An aspartate stood on the face of a helix, with a small alanine one turn along and a run of arginines in the other direction. That was the landmark of our site, on a bacterial transcriptional regulator of the GntR family.

The target's sequence was: MIVTVDTRLRLALMSPLQAEIARKIAGFIQDGRWAVGDRISDAALSKELGTSRTPVRQVLQLLCEQGLVAQSPKAGFHLNRTIGESADLDTLIPPSDTEALFTSMMMARANGAIGDEASEAELADQFSVTRGAVRRALMRFSSEGLAERRPGHGWRFAECLDNKQAVEESYAYRILIECGAVCEKSFRPNTAELSALRAQQEKLSQSSLADISRADWFEANANFHATVVSWSQNRYLLQSIRRQNSLRRMTEYAEFTQLSEKRIHRAARDHLAVLDAIEAGDCKLAAAILYRHLSRTALPAEVPGEFD

We began from this 66-residue minibinder: MKKSYLQIFRILMRAARTYRRFIAEAGDSDPEFRANLEELYREVQKRARAAMKEAARRPGTVDLRL

Predicted starting complex, target first:
């Protein structure tokens, strides 16, 4: 079976959960679980696969677009054609490890195992995967602002903190700038922005990890620190913190896979305590809370209590 | 921002409760981390006590611009 260009693009945009479900359903079709015309129940599949009906239905709809499944108003989903035993399911349905490759490449970049530039061929060799899998992962890096395409088959990764010393130096720099910013003579919080940050952090302190994406977490965290620094009324302090946010993006995206709900809630409560000190007009207290917060955040994910 | 010292006391007591919770959650597994939390908790309490003392002396609002 030859996969069309449109089919490959849609499958590459599946979530990790959707891709896993799609591989299992395609495997059932390949193994002959259904004959052509048989009904495929999203309710029964969701129960068997241990997921909600929504992602199962979404996958069945994608398979309808590919002609493997058909949907009618009266009969629901049914098998439209079979898949032969020799079919390459990785060509039809992205493997469930597409997220694993993306995560492995993020970790490798954040650890310095991938340089500033690399070719698709070099990465395919390094990770023992096809060039197509690498290209799909790199397109995702590009959509997140973590890499950009160069002429030929080359890619350039965003500058990042690619070793432990760089991370430590970045946090030491942030401590100086952020703690200094709240004590600037010109420091003046914006009341509407403070209320918005408080509401955001209060919501995060109660949110389930399942409801928080890595991009949402990074942007909320980066926005908190940048907004507080902006109240210094010093554009150069703000510019420097935004630069540090950019350098941290890859590292924090990689670390999100190891974050616990408890750690997210603790960070949000730290942020709320900083806002309390600012509302109390106590810049030395705000700086002390920020100092402790940033010093603790720099520690590896093995911080006691976060893995219990 | 204009706030009374009583309002400042209440805000600082909210922060103090946060650090008491952190200390309870840390337990004894990381003594250096716990000691750091206890020091910050004491600093917040000190500031809350100062705000309450000022509330008795200055019942009106004050401008909290830094």
């Amino acid at each position: 079976m030859i996969v069309t260009v449109d089919t490959r693009l849609r499958l590459a945009l599946m979530s990790p959960l959707q891709a896993e479900i799609a591989r299992k359903i395609a495997g059932f079709i390949q193994d002959g679980r259904w004959a052509v015309g048989d009904r495929i129940s999203d309710a029964a599949l969701s129960k068997e696969l241990g997921t909600s009906r929504t992602p199962v239905r979404q996958v069945l709809q994608l398979l309808c677009e590919q002609g493997l499944v058909a949907q009618s108003p009266k009969a629901g989903f049914h098998l439209n054609r079979t898949i032969g035993e020799s079919a390459d399911l990785d060509t039809l349905i992205p493997p469930s490890d597409t997220e694993a490759l993306f995560t492995s490449m993020m970790m490798a970049r954040a650890n310095g195992a991938i340089g500033d530039e690399a070719s698709e061929a070099e990465l395919a060799d390094q990770f023992s995967v096809t060039r197509g899998a690498v290209r799909r992962a790199l397109m995702r890096f590009s959509s997140e602002g973590l890499a950009e395409r160069r002429p030929g088959h080359g890619w350039r990764f965003a500058e990042c903190l690619d070793n432990k010393q760089a991370v430590e130096e970045s946090y030491a720099y942030r401590i100086l700038i952020e703690c200094g910013a709240v004590c600037e003579k010109s420091f003046r919080p914006n009341t509407a922005e403070l209320s918005a940050l408080r509401a955001q952090q209060e919501k995060l302190s109660q949110s389930s990890l399942a409801d928080i994406s890595r991009a949402d977490w990074f942007e909320a965290n980066a926005n908190f620190h940048a907004t507080v620094v902006s109240w210094s009324q010093n554009r150069y302090l703000l510019q420097s913190i935004r630069r540090q946010n950019s350098l941290r993006r890859m590292t924090e995206y990689a670390e999100f896979t190891q974050l616990s709900e408890k750690r997210i809630h603790r960070a949000a409560r730290d942020h709320l305590a900083v806002l309390d000190a600012i509302e109390a007009g106590d810049c030395k207290l705000a700086a002390a809370i920020l100092y402790r917060h940033l010093s603790r955040t720099a520690l590896p994910a093995e911080v006691p209590g976060e893995f219990d | 921002m204009k706030k009374s010292y009583l309002q400042i006391f209440r805000i600082l007591m909210r922060a103090a409760r946060t650090y008491r919770r952190f200390i309870a959650e840390a337990g004894d597994s990381d003594p250096e981390f716990r000691a750091n939390l206890e020091e910050l908790y004491r600093e917040v309490q000190k500031r809350a006590r100062a705000a309450m003392k000022e509330a008795a002396r200055r019942p009106g609002t004050v401008d909290l611009r830094l």

Nothing here was measured: the complexes were predicted, and effects on binding were judged from how their interfaces scored. Residues numbered up to 66 are the binder's, and all higher numbers are the target's.

In the starting model, the binder's first helix ran from the target's Ala280, past that aspartate, Asp276, toward Arg269 and Arg266. Its second helix lay on Leu285, Ile289 and Arg292, and short strands near each end reached Glu279 and Ala280. Each variant was compared with its parent, the best design up to then.

We started with arginine 58 to asparagine, and predicted binding was far weaker. Arg58 sat in a loop with no steady contact to the target, yet without it the binder could not be placed reliably. The contacts offered no explanation.

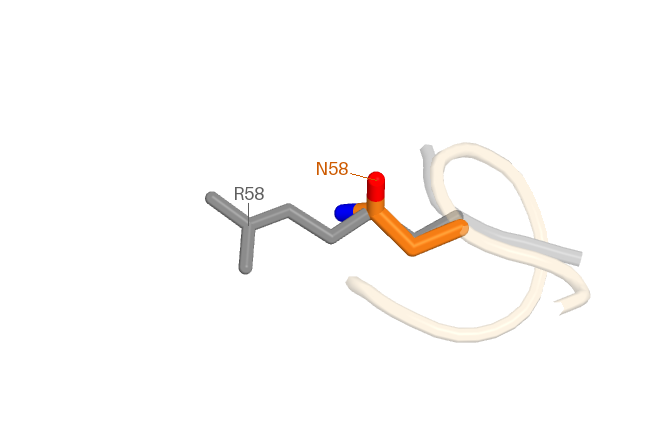
Arginine 58 to asparagine, laid onto the parent's pose, with the old side chain gray, the new one orange, and no target residue near enough to appear in blue. In every panel, a dashed line is a polar contact in that particular model; the description keeps to bonds found in a majority of the models.

Lysine 3 to histidine, together with arginine 58 to asparagine, scored far below the parent. Lys3, on the first strand, had rested against the target's Glu279, and the variant had no dependable pose. Since the loop mutation had done as much alone, this said little about histidine.

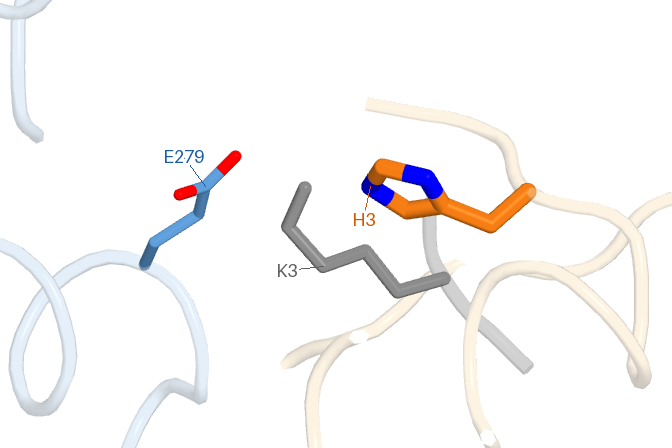
Lysine 3 to histidine, beside the target's Glu279.

Glutamine 7 to glutamate was inferior by the score. Neither side chain made steady contact from this spot on the first helix, although Leu40 lost its hold on the target's Ala288 and Arg292. Added negative charge may have been unwelcome near an acidic patch, but no direct contact showed it.

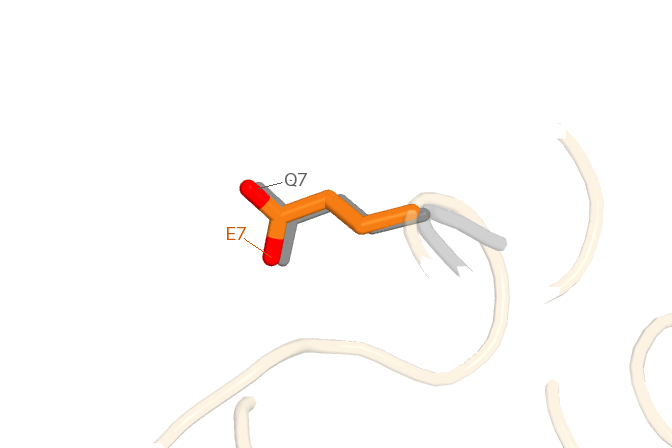
Glutamine 7 to glutamate, with no target residue close enough to draw.

With arginine 21 to tyrosine, predicted binding became much weaker. Arg21, on the first helix, had lain against the target's Arg269, positive beside positive. Removing that repulsion might have seemed helpful, but no trustworthy pose emerged. Perhaps the flexible arginine fitted where a rigid ring could not.

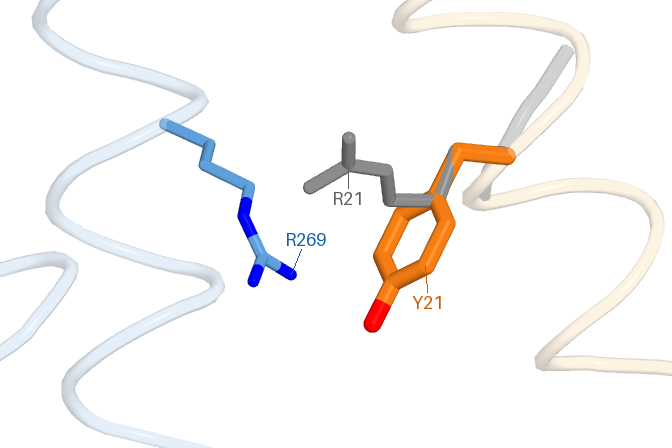
Arginine 21 to tyrosine, laid onto the parent's pose beside the target's Arg269.

The variant combining isoleucine 8 to alanine with phenylalanine 33 to leucine scored below the parent. On the first helix, Ala8 still touched the target's Ala280. On the second, Phe33 had leaned on Arg296, whereas Leu33 only grazed Arg266 and Arg269. The binder shifted, and Arg14 lost its salt bridge to Asp276. Either smaller side chain could have been responsible.

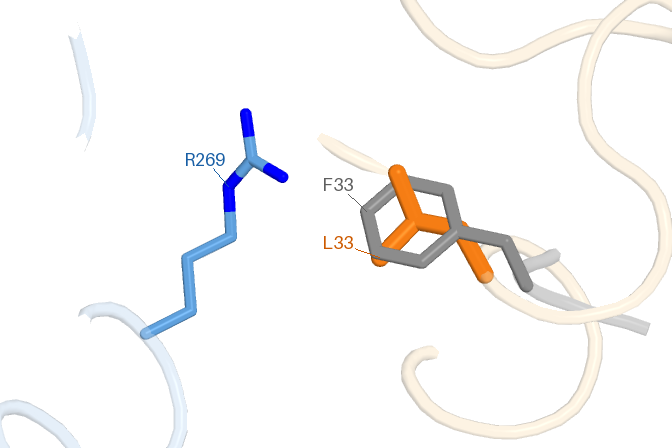
Phenylalanine 33 to leucine near the target's Arg269, with the parent laid onto the new pose.

Arginine 47 to tyrosine was greatly inferior by the score. From the second helix, Arg47 had lain across the target's Leu285 and formed a salt bridge with Asp282. Tyrosine could not supply that charge, which may be why the prediction found no convincing placement.

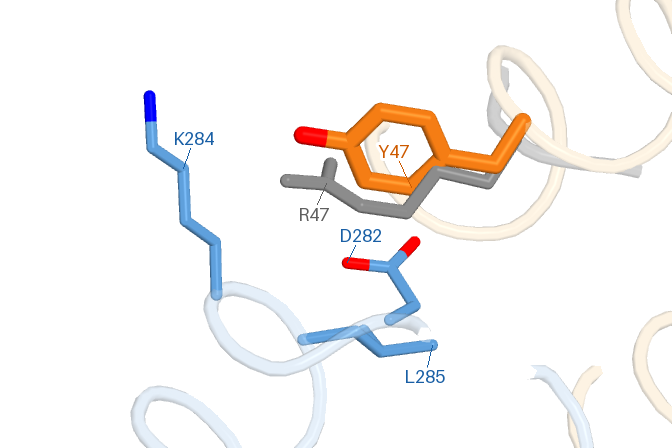
Arginine 47 to tyrosine, laid onto the parent's pose by the target's Asp282, Lys284 and Leu285.

Alanine 15 to glutamine gave weaker predicted binding. Ala15, in the middle of the first helix, had just brushed the target's Asp276. Gln15 lay against Asp282 instead, with the binder docked differently. The original arrangement probably had too little room for the longer side chain.

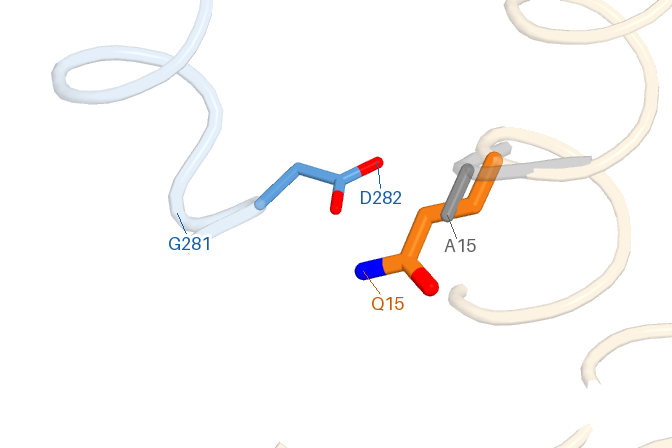
Alanine 15 to glutamine near the target's Gly281 and Asp282, with the parent laid onto the new pose.

Lysine 3 to tyrosine scored far below the parent. Where lysine had met the target's Glu279, the tyrosine variant left the whole pose uncertain. Made alone, this mutation suggested that a flexible, positive side chain suited that acidic neighbor better than a ring.

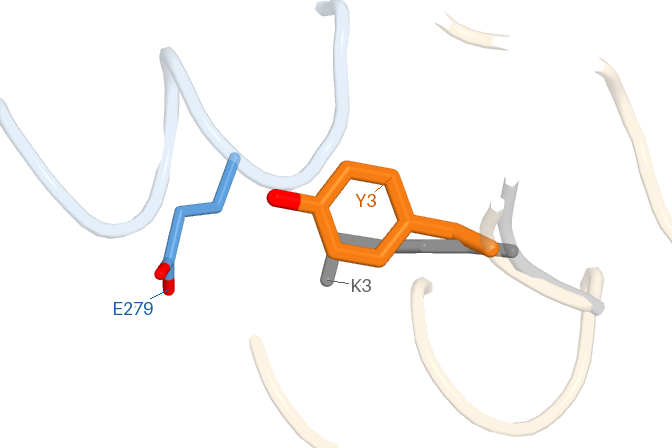
Lysine 3 to tyrosine, laid onto the parent's pose beside the target's Glu279.

For isoleucine 11 to arginine with phenylalanine 33 to tyrosine, predicted binding was again much weaker. Ile11, on the first helix, had covered the target's Asp276, and Phe33 had touched Arg296. Arginine near an aspartate sounded plausible, but there was no reliable pose to inspect, and the two effects could not be separated.

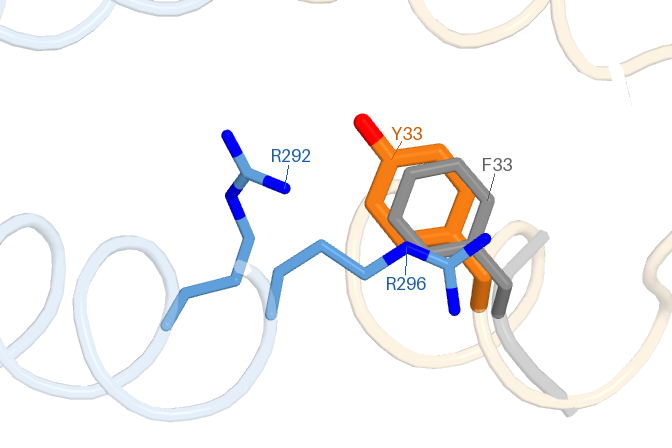
Phenylalanine 33 to tyrosine, laid onto the parent's pose near the target's Arg292 and Arg296.

Lysine 3 to valine, paired with serine 29 to valine, was inferior by a wide margin in score. Ser29, in the loop between the helices, had made no lasting contact, while Lys3 had touched the target's Glu279. The binder again had no settled placement, consistent with a preference for lysine, though the loop mutation could have contributed.

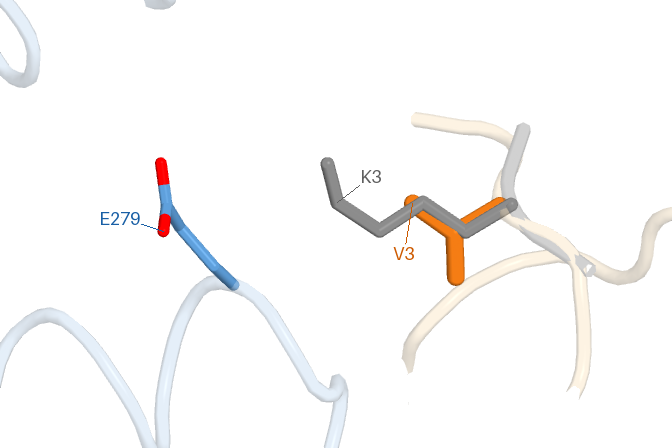
Lysine 3 to valine, laid onto the parent's pose beside the target's Glu279.

Isoleucine 11 to asparagine scored below the parent. The isoleucine had been seated on the target's Asp276, but the asparagine only skimmed Glu279 and Ala280 in a different pose. This position seemed to need nonpolar bulk, even next to an acid.

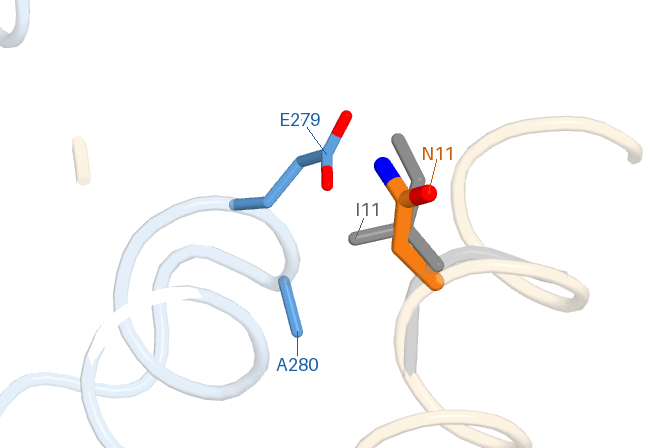
Isoleucine 11 to asparagine near the target's Glu279 and Ala280, with the parent laid onto the new pose.

Then came leucine 37 to tyrosine, and predicted binding was far stronger. Leu37, on the second helix, had rested on the target's Arg292. Tyr37 lay against Ala273 and hydrogen-bonded to Asp270, so a longer reach and a hydroxyl probably both helped. The binder shifted, bringing Ile11 onto Ala280, Ala15 onto Asp276 and Asp30 into a salt bridge with Arg266, while some contacts of the first helix lapsed. This variant became the parent.

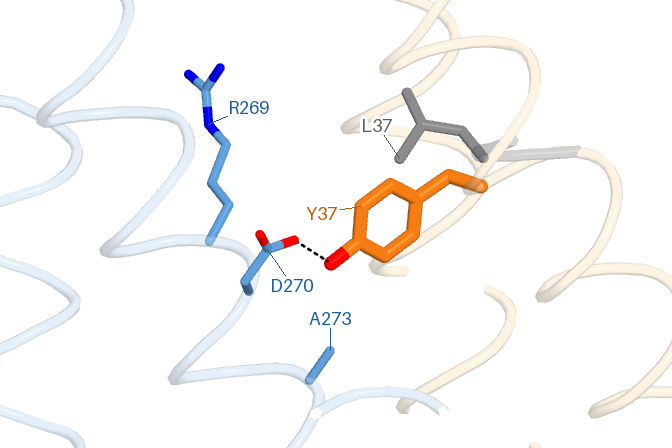
Leucine 37 to tyrosine by the target's Arg269, Asp270 and Ala273, with the earlier binder laid onto the new pose.

Glutamate 43 to lysine scored far below that new parent. Glu43, on the second helix, had made only glancing contact with the target's Leu285. Lys43 put a positive charge near Arg292, and repulsion was a likely cause. The binder's terminal Leu66 also came away from Phe187, Gly281 and Asp282.

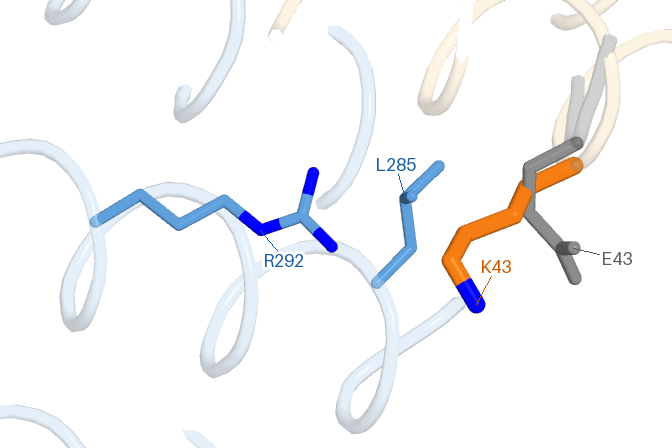
Glutamate 43 to lysine, near the target's Leu285 and Arg292.

Lysine 2 to arginine with phenylalanine 22 to leucine was superior by the score. Position 2, on the first strand, made no steady contact either way. On the first helix, Phe22 had touched the target's Arg269, and Leu22 reached Arg266 as well. Ile11 and Arg14 settled against Asp276, which also gained a hydrogen bond to the backbone of Ala15, while Glu25 lost a salt bridge to Arg269. Leucine may have let the helix sit closer, but neither mutation was tested alone. Both were carried forward in the new parent.

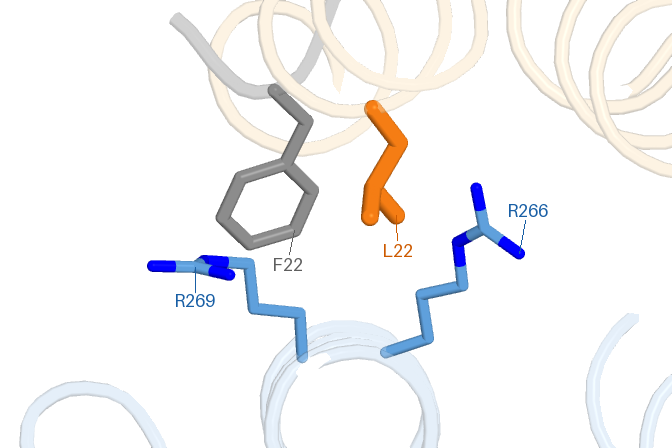
Phenylalanine 22 to leucine, beside the target's Arg266 and Arg269.

Leucine 40 to valine scored about level with the parent. Both side chains reached from the second helix to the target's Ile289 and Arg292, so a shorter hydrophobic residue apparently sufficed. The parent kept its leucine.

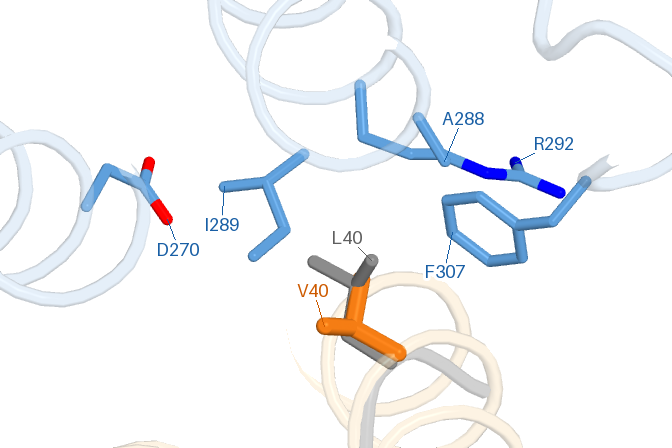
Leucine 40 to valine, among the target's Asp270, Ala288, Ile289, Arg292 and Phe307.

Threonine 18 to glutamine with glutamate 25 to aspartate, both on the first helix, made predicted binding much weaker. Gln18 touched the target's Arg269 as threonine had. Glu25 had formed salt bridges with Lys262 and Arg266, whereas Asp25 held neither. Asp30 also lost Lys262, and Tyr19 its hydrogen bond to Asp270. The shorter acid probably could not reach, though the glutamine may have shared the blame.

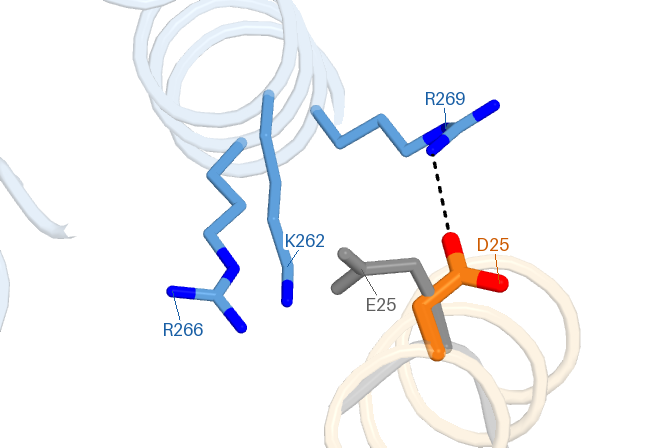
Glutamate 25 to aspartate, near the target's Lys262, Arg266 and Arg269.

Arginine 47 to histidine with arginine 65 to lysine was far inferior by the score. His47 still touched the target's Leu285 and Asp282, but a hydrogen bond replaced the salt bridge. Position 65, in the tail, stayed at the fringe near Phe187. Tyr19 and Tyr37 gained hydrogen bonds, while Arg14 lost its salt bridge to Asp276. As with tyrosine at 47, the missing charge was a plausible cause, though it was not isolated here.

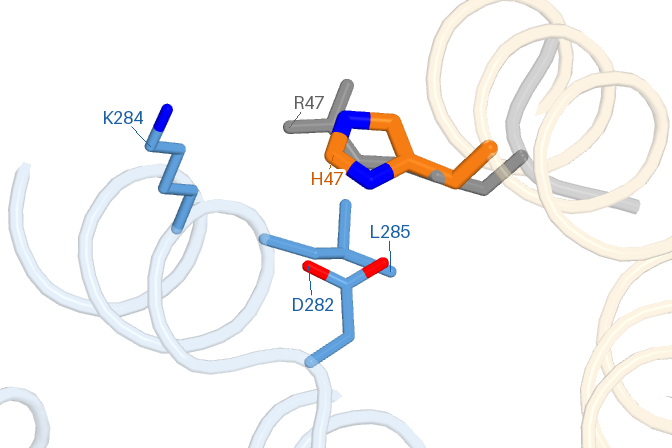
Arginine 47 to histidine, by the target's Asp282, Lys284 and Leu285.

The best design overall carried leucine 37 to tyrosine, lysine 2 to arginine and phenylalanine 22 to leucine. It scored far above the start, with a confidently predicted interface.

Its sequence was: MRKSYLQIFRILMRAARTYRRLIAEAGDSDPEFRANYEELYREVQKRARAAMKEAARRPGTVDLRL

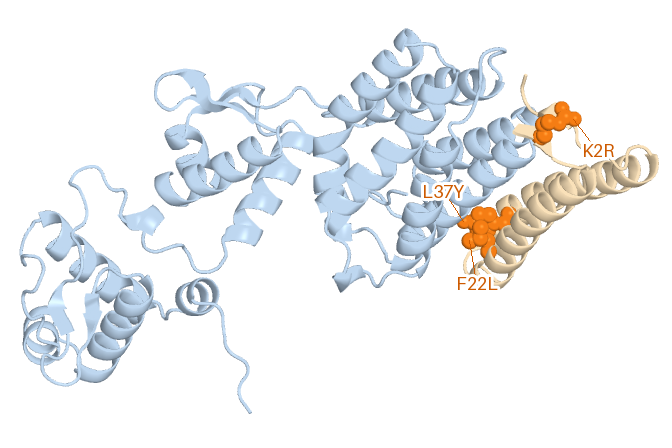
The final complex, with the target pale blue, the binder pale orange and the side chains that differ from the start as orange spheres.

So what did this target want? The predictions favored a binder that matched its charges region by region. At the acidic end, Arg14 paired with the target's Asp276 and Glu279, and Arg47 with Asp282. At the basic end, Glu25 and Asp30 paired with Lys262 and Arg266, while Glu39 met Arg292.

Between the charges, they favored close packing: nonpolar Ile11 and Leu12 over the target's Ala280, a small Ala15 against Asp276, Leu22 and Phe33 along the arginines, and leucine or valine at 40 on Ile289. Tyr19 supplied a hydrogen bond to Asp270. Tyrosine at 37 brought the largest predicted gain, although in the final model it lay on Arg266, so its own bond to Asp270 may not have been essential.

The predictions argued against a longer side chain at 15, a polar one at 11, a positive charge at 43, tyrosine at 3, 21 or 47 and, less certainly, a shorter acid at 25. They also warned against assuming that residues outside the interface were free to change, since mutations at both Gln7 and Arg58 weakened predicted binding.